The starting design, an 89-residue minibinder, was modelled against strands and loops of its target, subunit RPABC3 of DNA-directed RNA polymerases I, II and III from Nosematidae. Every binding outcome here was computed from predicted structures, and none was measured.

Target sequence: MILLNKKMVVSDIDKEGKLYSNVSRAYLKADDSTEIVLDYHSILLRISKDDVLYLQLFEGEEKVECEYQMNGMVYKIEDLDGRVEVWISFGGLLMIQKIAKDQIVGLNDRSRVSLAISKV

Starting binder: MLINFLLIEIDGKKKALHIYEDKGKIKVALSLNDDSDEEATKEEAEKVLAKLKKIKKKLENGEELEEPPYDDESVQDAIDELEEFIEKQ

The two are predicted to dock like this:
């Protein structure tokens, strides 16, 4: 089941410094006010501020055609005034998705998910 | 292609475990906060494997999760991938 399917713009990368070699933190924004903070492998995915990315978040571990894919688990969902924060771990790499509550369909705590990323 | 990633503590230091598939081969690297990106030695991989097995046992026993937490499937996949890497060394 597709949980997110959006073009997002990289607003910043590593603005608070790096914690680990070859891991970067990207800050992503969409036109619909969806925001994502994403830790990723900076050697395998080469992106810069202002790049436009196509993100697919879906349930399961199916491999899809993309430049970069990670498998993980939703581990926390918090309600924030009509928006939700969805916290996902990809083997310890963090993703926080802030999204409108009505765009969350079928997503539960401990759901297994995949994130696929391509540059546009 | 990165096929697995885990943040793991080895000898009191947090390291990033990176497992890659490249031309059909499993490759394993351990990274620190500095820019070292060298492939793990067999000895380093064996130490990581032992730690992953301890983590797996903790997960099976319902012990406290780190944040971000490990999922048991990713840990088991890493164990299997490390065993393959070590066997081919």
């Amino acid at each position: 089941m597709i949980l997110l399917n959006k073009k997002m713009v990289v607003s910043d990368i590593d603005k608070e410094g790096k914690l680990y070699s070859n891991v970067s933190r990207a800050y992503l924004k969409a036109d619909d006010s969806t925001e994502i903070v994403l830790d990723y492998h900076s050697i395998l995915l080469r992106i810069s501020k202002d790049d436009v990315l196509y993100l697919q978040l879906f349930e399961g571990e199916e491999k899809v055609e993309c430049e970069y894919q990670m498998n993980g688990m939703v581990y926390k969902i918090e309600d924030l005034d009509g928006r939700v924060e969805v916290w996902i771990s990809f083997g310890g790499l963090l993703m926080i998705q802030k999204i409108a509550k009505d765009q969350i369909v079928g997503l539960n705590d401990r759901s297994r998910v995949s994130l696929a990323i391509s540059k546009v | 292609m990165l096929i697995n990633f885990l943040l793991i503590e080895i000898d009191g230091k947090k390291k990033a475990l990176h497992i890659y598939e490249d031309k059909g081969k499993i490759k394993v690297a351990l990274s620190l906060n500095d820019d070292s990106d060298e492939e793990a030695t067999k000895e380093e991989a064996e130490k990581v494997l032992a730690k992953l097995k301890k983590i797996k046992k903790k997960l099976e026993n319902g012990e406290e999760l780190e944040e971000p937490p490990y999922d048991d499937e990713s840990v088991q996949d890493a164990i299997d991938e490390l065993e393959e890497f070590i066997e081919k060394q």

The binder's first two strands lay against target Y20, H41, L44 and G91–L93, and one loop hydrogen-bonded to target S21 and N22. In another loop, binder P68 and P69 rested on target Y75, while binder E73, in the second helix, formed a salt bridge with target R112. Each candidate was compared with the best design so far, the incumbent.

The first candidate carried the loop changes D37P and Y70G, and its predicted affinity fell. Binder D37 had hydrogen-bonded to target N22, whereas Y70 had only grazed target M73 and G91. Proline restricts the backbone and glycine loosens it, but no reliable pose emerged to show which mattered.

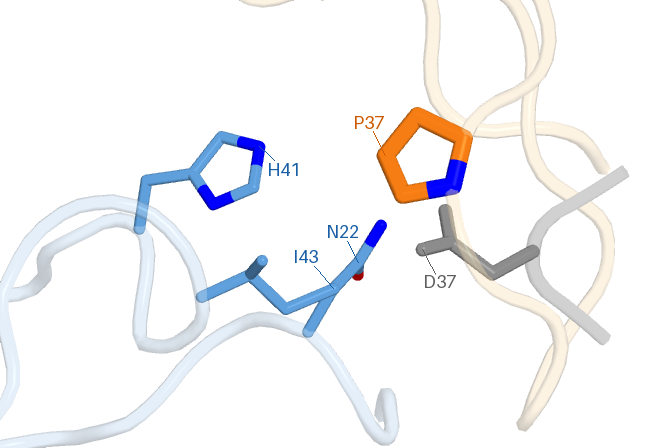
D37P near target N22, H41 and I43, with the old side chain gray, the new one orange and target residues blue. Dashes in these pictures mark polar contacts in a single prediction; the description keeps to bonds found in a majority of the models.

A16L, on the second strand, was predicted to enhance affinity greatly. The alanine had made no stable contact, whereas leucine reached target V23, H41 and L93, probably filling a largely hydrophobic patch. Binder F5 also gained packing against target L44, Y68 and M70, although binder H18 left target H41. This candidate became the incumbent.

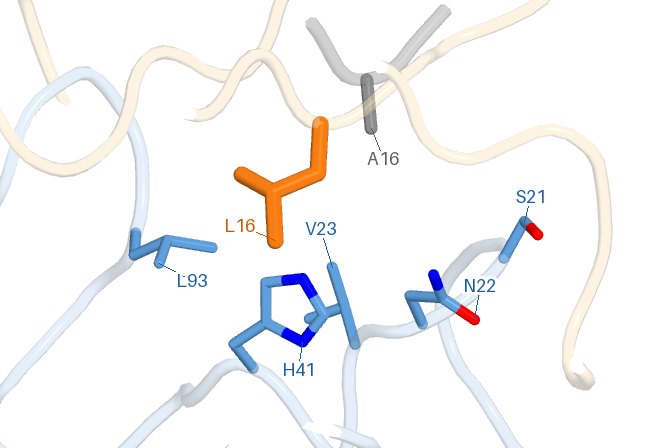
A16L with target V23, H41 and L93.

Swapping in F5E on the first strand left predicted binding about equal. Glutamate kept contact with target H41 and L93, lost L44 and M70, and hydrogen-bonded to Y68 instead of packing against it. That bond may have offset the lost packing. The incumbent retained F5.

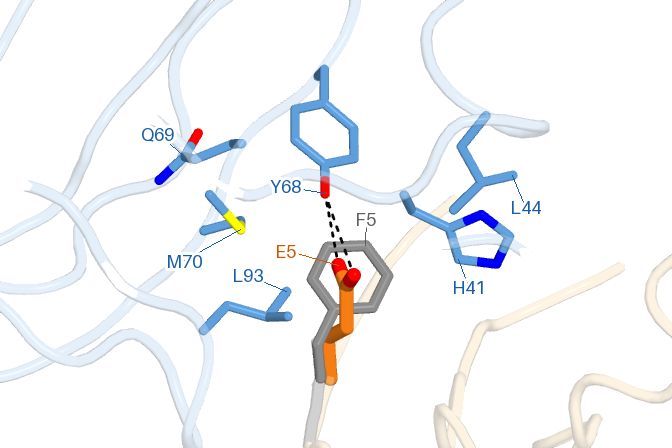
F5E with target H41, L44, Y68, M70 and L93.

For L16D, L32Y and N33H together, the prediction was much weaker binding. Aspartate left target V23, H41 and L93 for Y20 and the N22 backbone. In the binder loop, position 33 lost its backbone hydrogen bond to target S21, and tyrosine 32, like leucine, only brushed that residue. A charge was plausibly ill-suited to the hydrophobic patch, though its effect was not isolated.

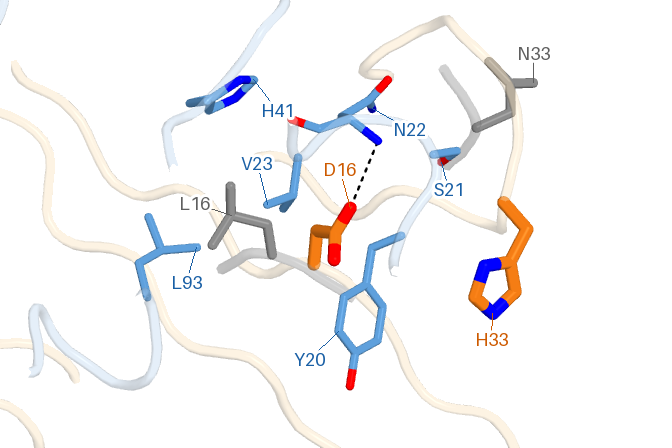
L16D and N33H with target Y20, S21, N22, V23, H41 and L93.

The net result of the loop changes D34G, D37T and P68E was far poorer predicted binding. Binder D34 had hydrogen-bonded to target S21, D37 to target H41, and P68 had nestled against target Y75, S89, G92 and L94. Glutamate may have suited that site less than a compact, nonpolar ring, but the candidate could not be placed with confidence.

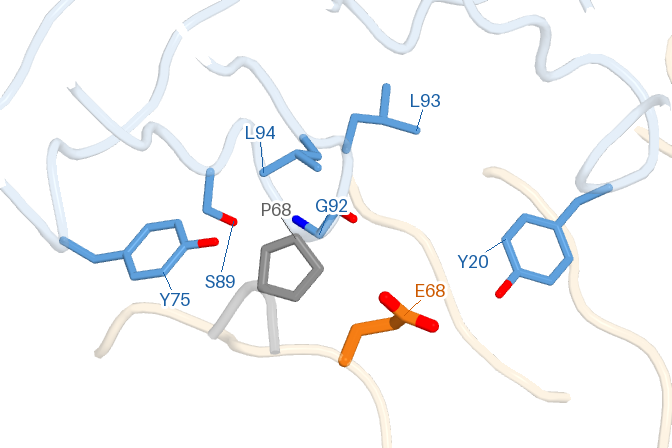
P68E laid onto the earlier pose, with target Y75, S89, G92 and L94.

With L6T, D34H and P68W, modelled affinity dropped sharply. Binder L6, on the first strand, had lain against target G91, and the D34 and P68 sites were again altered. Tryptophan may have been too bulky for the proline's site, but without a dependable pose the cause stayed unresolved.

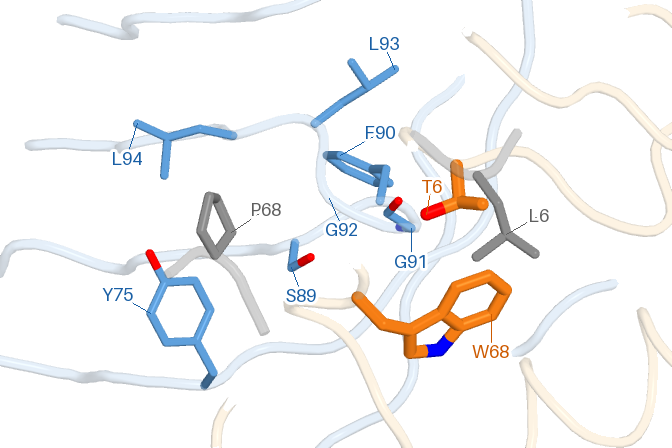
P68W and L6T laid onto the earlier pose, with target Y75, G91, G92 and L94.

K14E, D37S and E67R were together predicted to reduce affinity greatly. Position 14, on the second strand, lost most of its contact with target Y20, and serine 37 gave up target H41. Binder E67 had hydrogen-bonded to target Y75 and paired with target K76, whereas arginine held neither, perhaps repelled by the lysine. Any of these losses could have contributed.

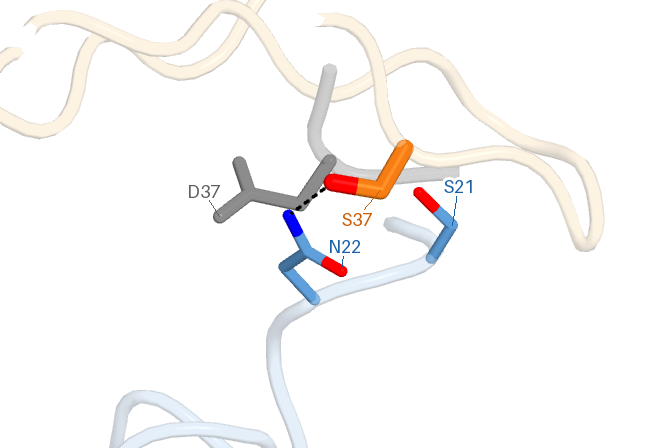
D37S, with the old binder laid onto the new pose, near target S21 and N22.

Introducing M1R at the N-terminus left an about equally good predicted binder. Methionine had only skimmed target E61 and arginine found no lasting partner, so neither side chain appeared to contribute much. The incumbent stood.

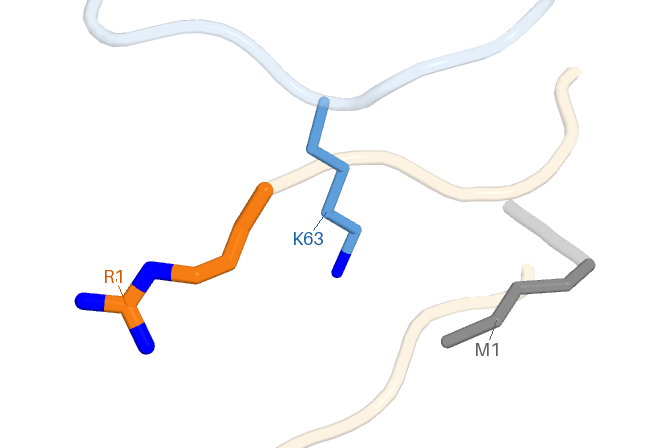
M1R, with the old binder laid onto the new pose, near target K63.

For A29H and L32K, the prediction was stronger binding. Position 29, on the third strand, had no stable target contact before or after. Lysine 32 made a backbone hydrogen bond to target S21, while binder D37 lost its hydrogen bond to target H41. Because a backbone bond does not require lysine, the contacts explained the gain poorly. Both changes entered the incumbent.

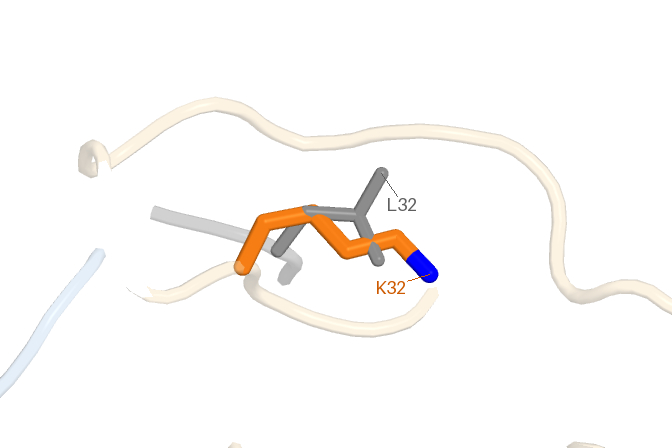
L32K, with no target residue close enough to be drawn.

The loop change D71W gave much poorer predicted binding. Tryptophan kept contact with target M73 and added Y75 and R110, but forfeited the aspartate's salt bridge to target R112. Binder E67 also lost its hydrogen bond to target Y75. The added packing apparently could not replace these polar interactions.

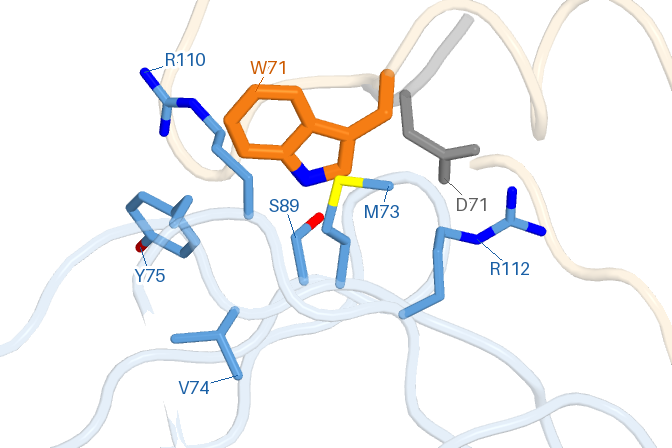
D71W with target M73, Y75, R110 and R112.

When L16K was made, computed affinity fell steeply. Lysine still touched target V23 but left H41 and L93, hydrogen-bonding to S21 instead. Binder F5 again lost target L44, Y68 and M70. The charged tip probably favored the polar loop over the patch that leucine had covered.

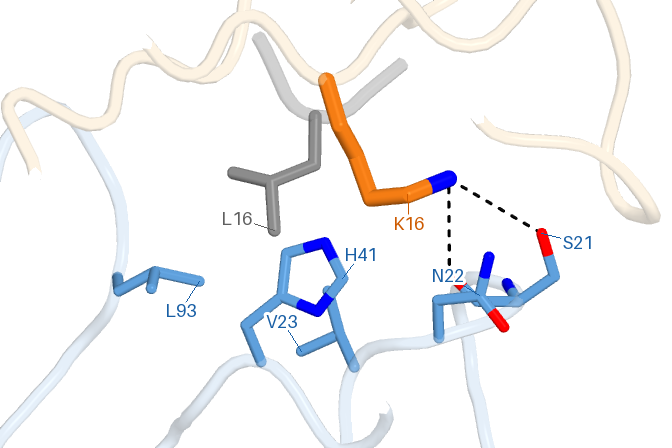
L16K with target S21, V23, H41 and L93.

K14L with S31R was predicted to weaken binding considerably. Leucine 14 preserved the packing against target Y20. Loop residue 31 exchanged contact with target S21 for a hydrogen bond to target H41, and binder L16 lost target N22 and V23. The long arginine may have displaced L16, although the changes were not tried separately.

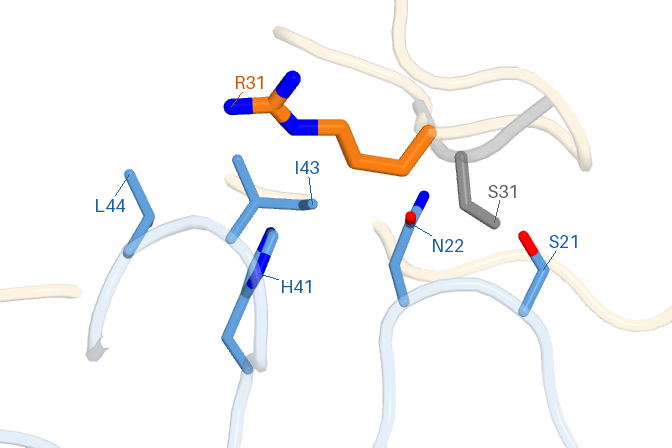
S31R with target S21, N22 and H41.

Placing E73F and S74D in the second helix left predicted binding about the same. Phenylalanine made no stable contact, removing both the salt bridge to target R112 and a like-charge approach to target E61. Aspartate 74 paired with R112, which serine had scarcely reached, so the relocated charge probably compensated. Neither change was kept.

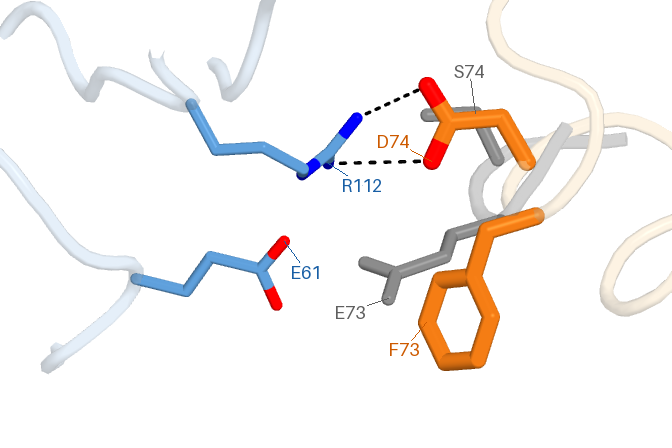
E73F and S74D with target E61 and R112.

For L16N, the prediction was far weaker binding. Asparagine hydrogen-bonded to the target S21 backbone but lost all of leucine's packing, and binder F5 once more shed target L44, Y68 and M70. Since asparagine is neutral and close to leucine in size, polarity seemed enough to disfavor a residue here.

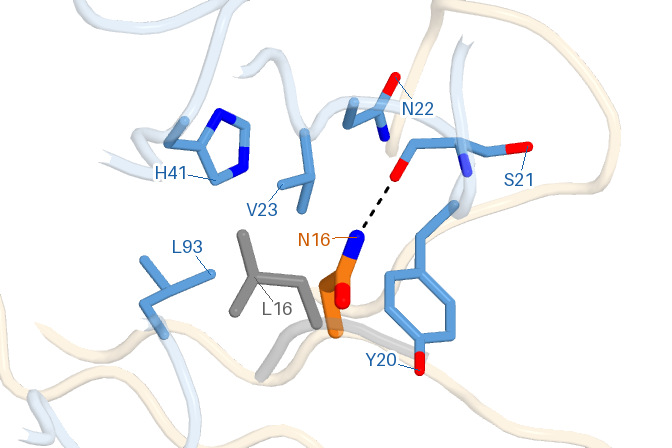
L16N with target S21, N22, V23, H41 and L93.

The loop change D35A had little net effect on predicted binding. Aspartate had formed a salt bridge with target K18 and hydrogen bonds with target N22, whereas alanine only grazed target I43. New backbone bonds from binder M1 to target C66 and Q69 may have compensated, but the contacts gave no clear explanation. D35 was retained.

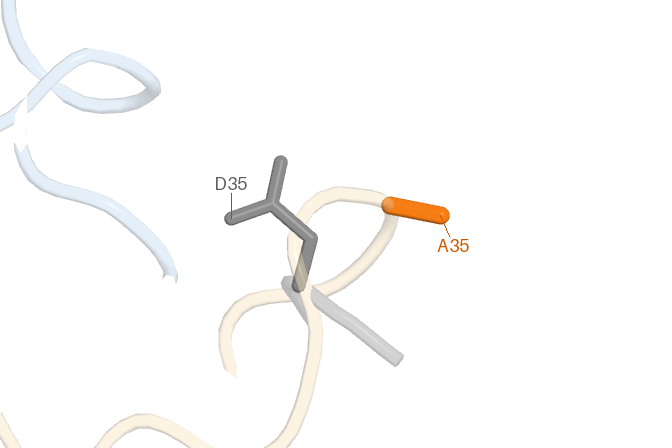
D35A, with the old binder laid onto the new pose and no target residue close enough to be drawn.

With the strand changes L6I, H18A and K27V, predicted affinity rose. Isoleucine 6 loosened contact with target G91, alanine 18 did likewise with target L44, and position 27 remained without a stable partner. Binder M1 gained backbone hydrogen bonds to target C66, E67 and Q69. Smaller alanine may have made room for the N-terminus, but no change was isolated, and similar bonds had appeared in weaker candidates. All three changes were kept.

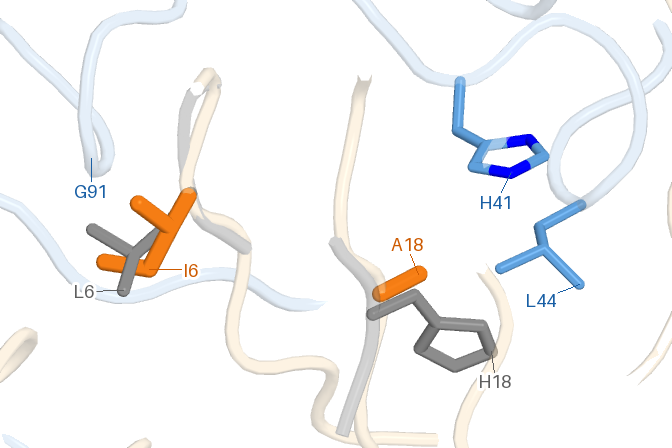
H18A and L6I with target H41, L44 and G91.

This last incumbent was the best design overall, combining L6I, A16L, H18A, K27V, A29H and L32K. Its interface was modelled with confidence, and it was predicted to bind far better than the starting design.

Final binder: MLINFILIEIDGKKKLLAIYEDKGKIVVHLSKNDDSDEEATKEEAEKVLAKLKKIKKKLENGEELEEPPYDDESVQDAIDELEEFIEKQ

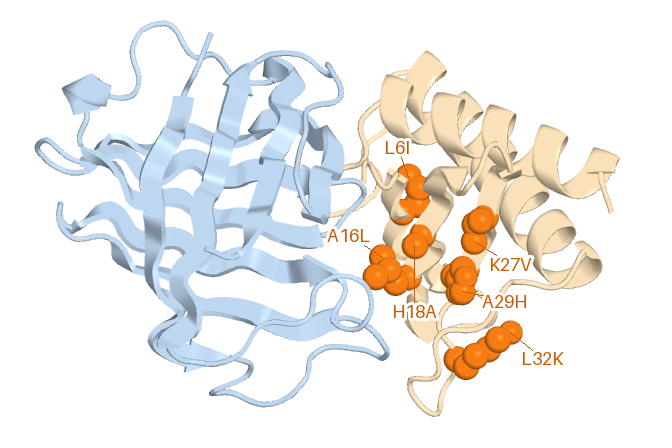
The final complex, with the target pale blue, the binder pale orange and side chains that differ from the start as orange spheres.

Above all, the predictions favored a hydrophobic side chain at binder position 16, against target V23, H41 and L93. Leucine far outperformed alanine, lysine and asparagine. They also favored an acid at position 71, facing target R112, over a bulky aromatic. Evidence from combined changes more tentatively supported keeping the compact P68 against target Y75 and L94, the acidic E67, the small S31, and D34 and D37 in the loop beside target S21 and N22.

Binder positions 1, 5 and 35 each tolerated the substitution tried, and the helix's acid could move from 73 to 74. The clearest features to avoid were polar residues at position 16 and trading the salt bridge at 71 for bulk, since neither new hydrogen bonds nor extra packing rescued predicted binding there.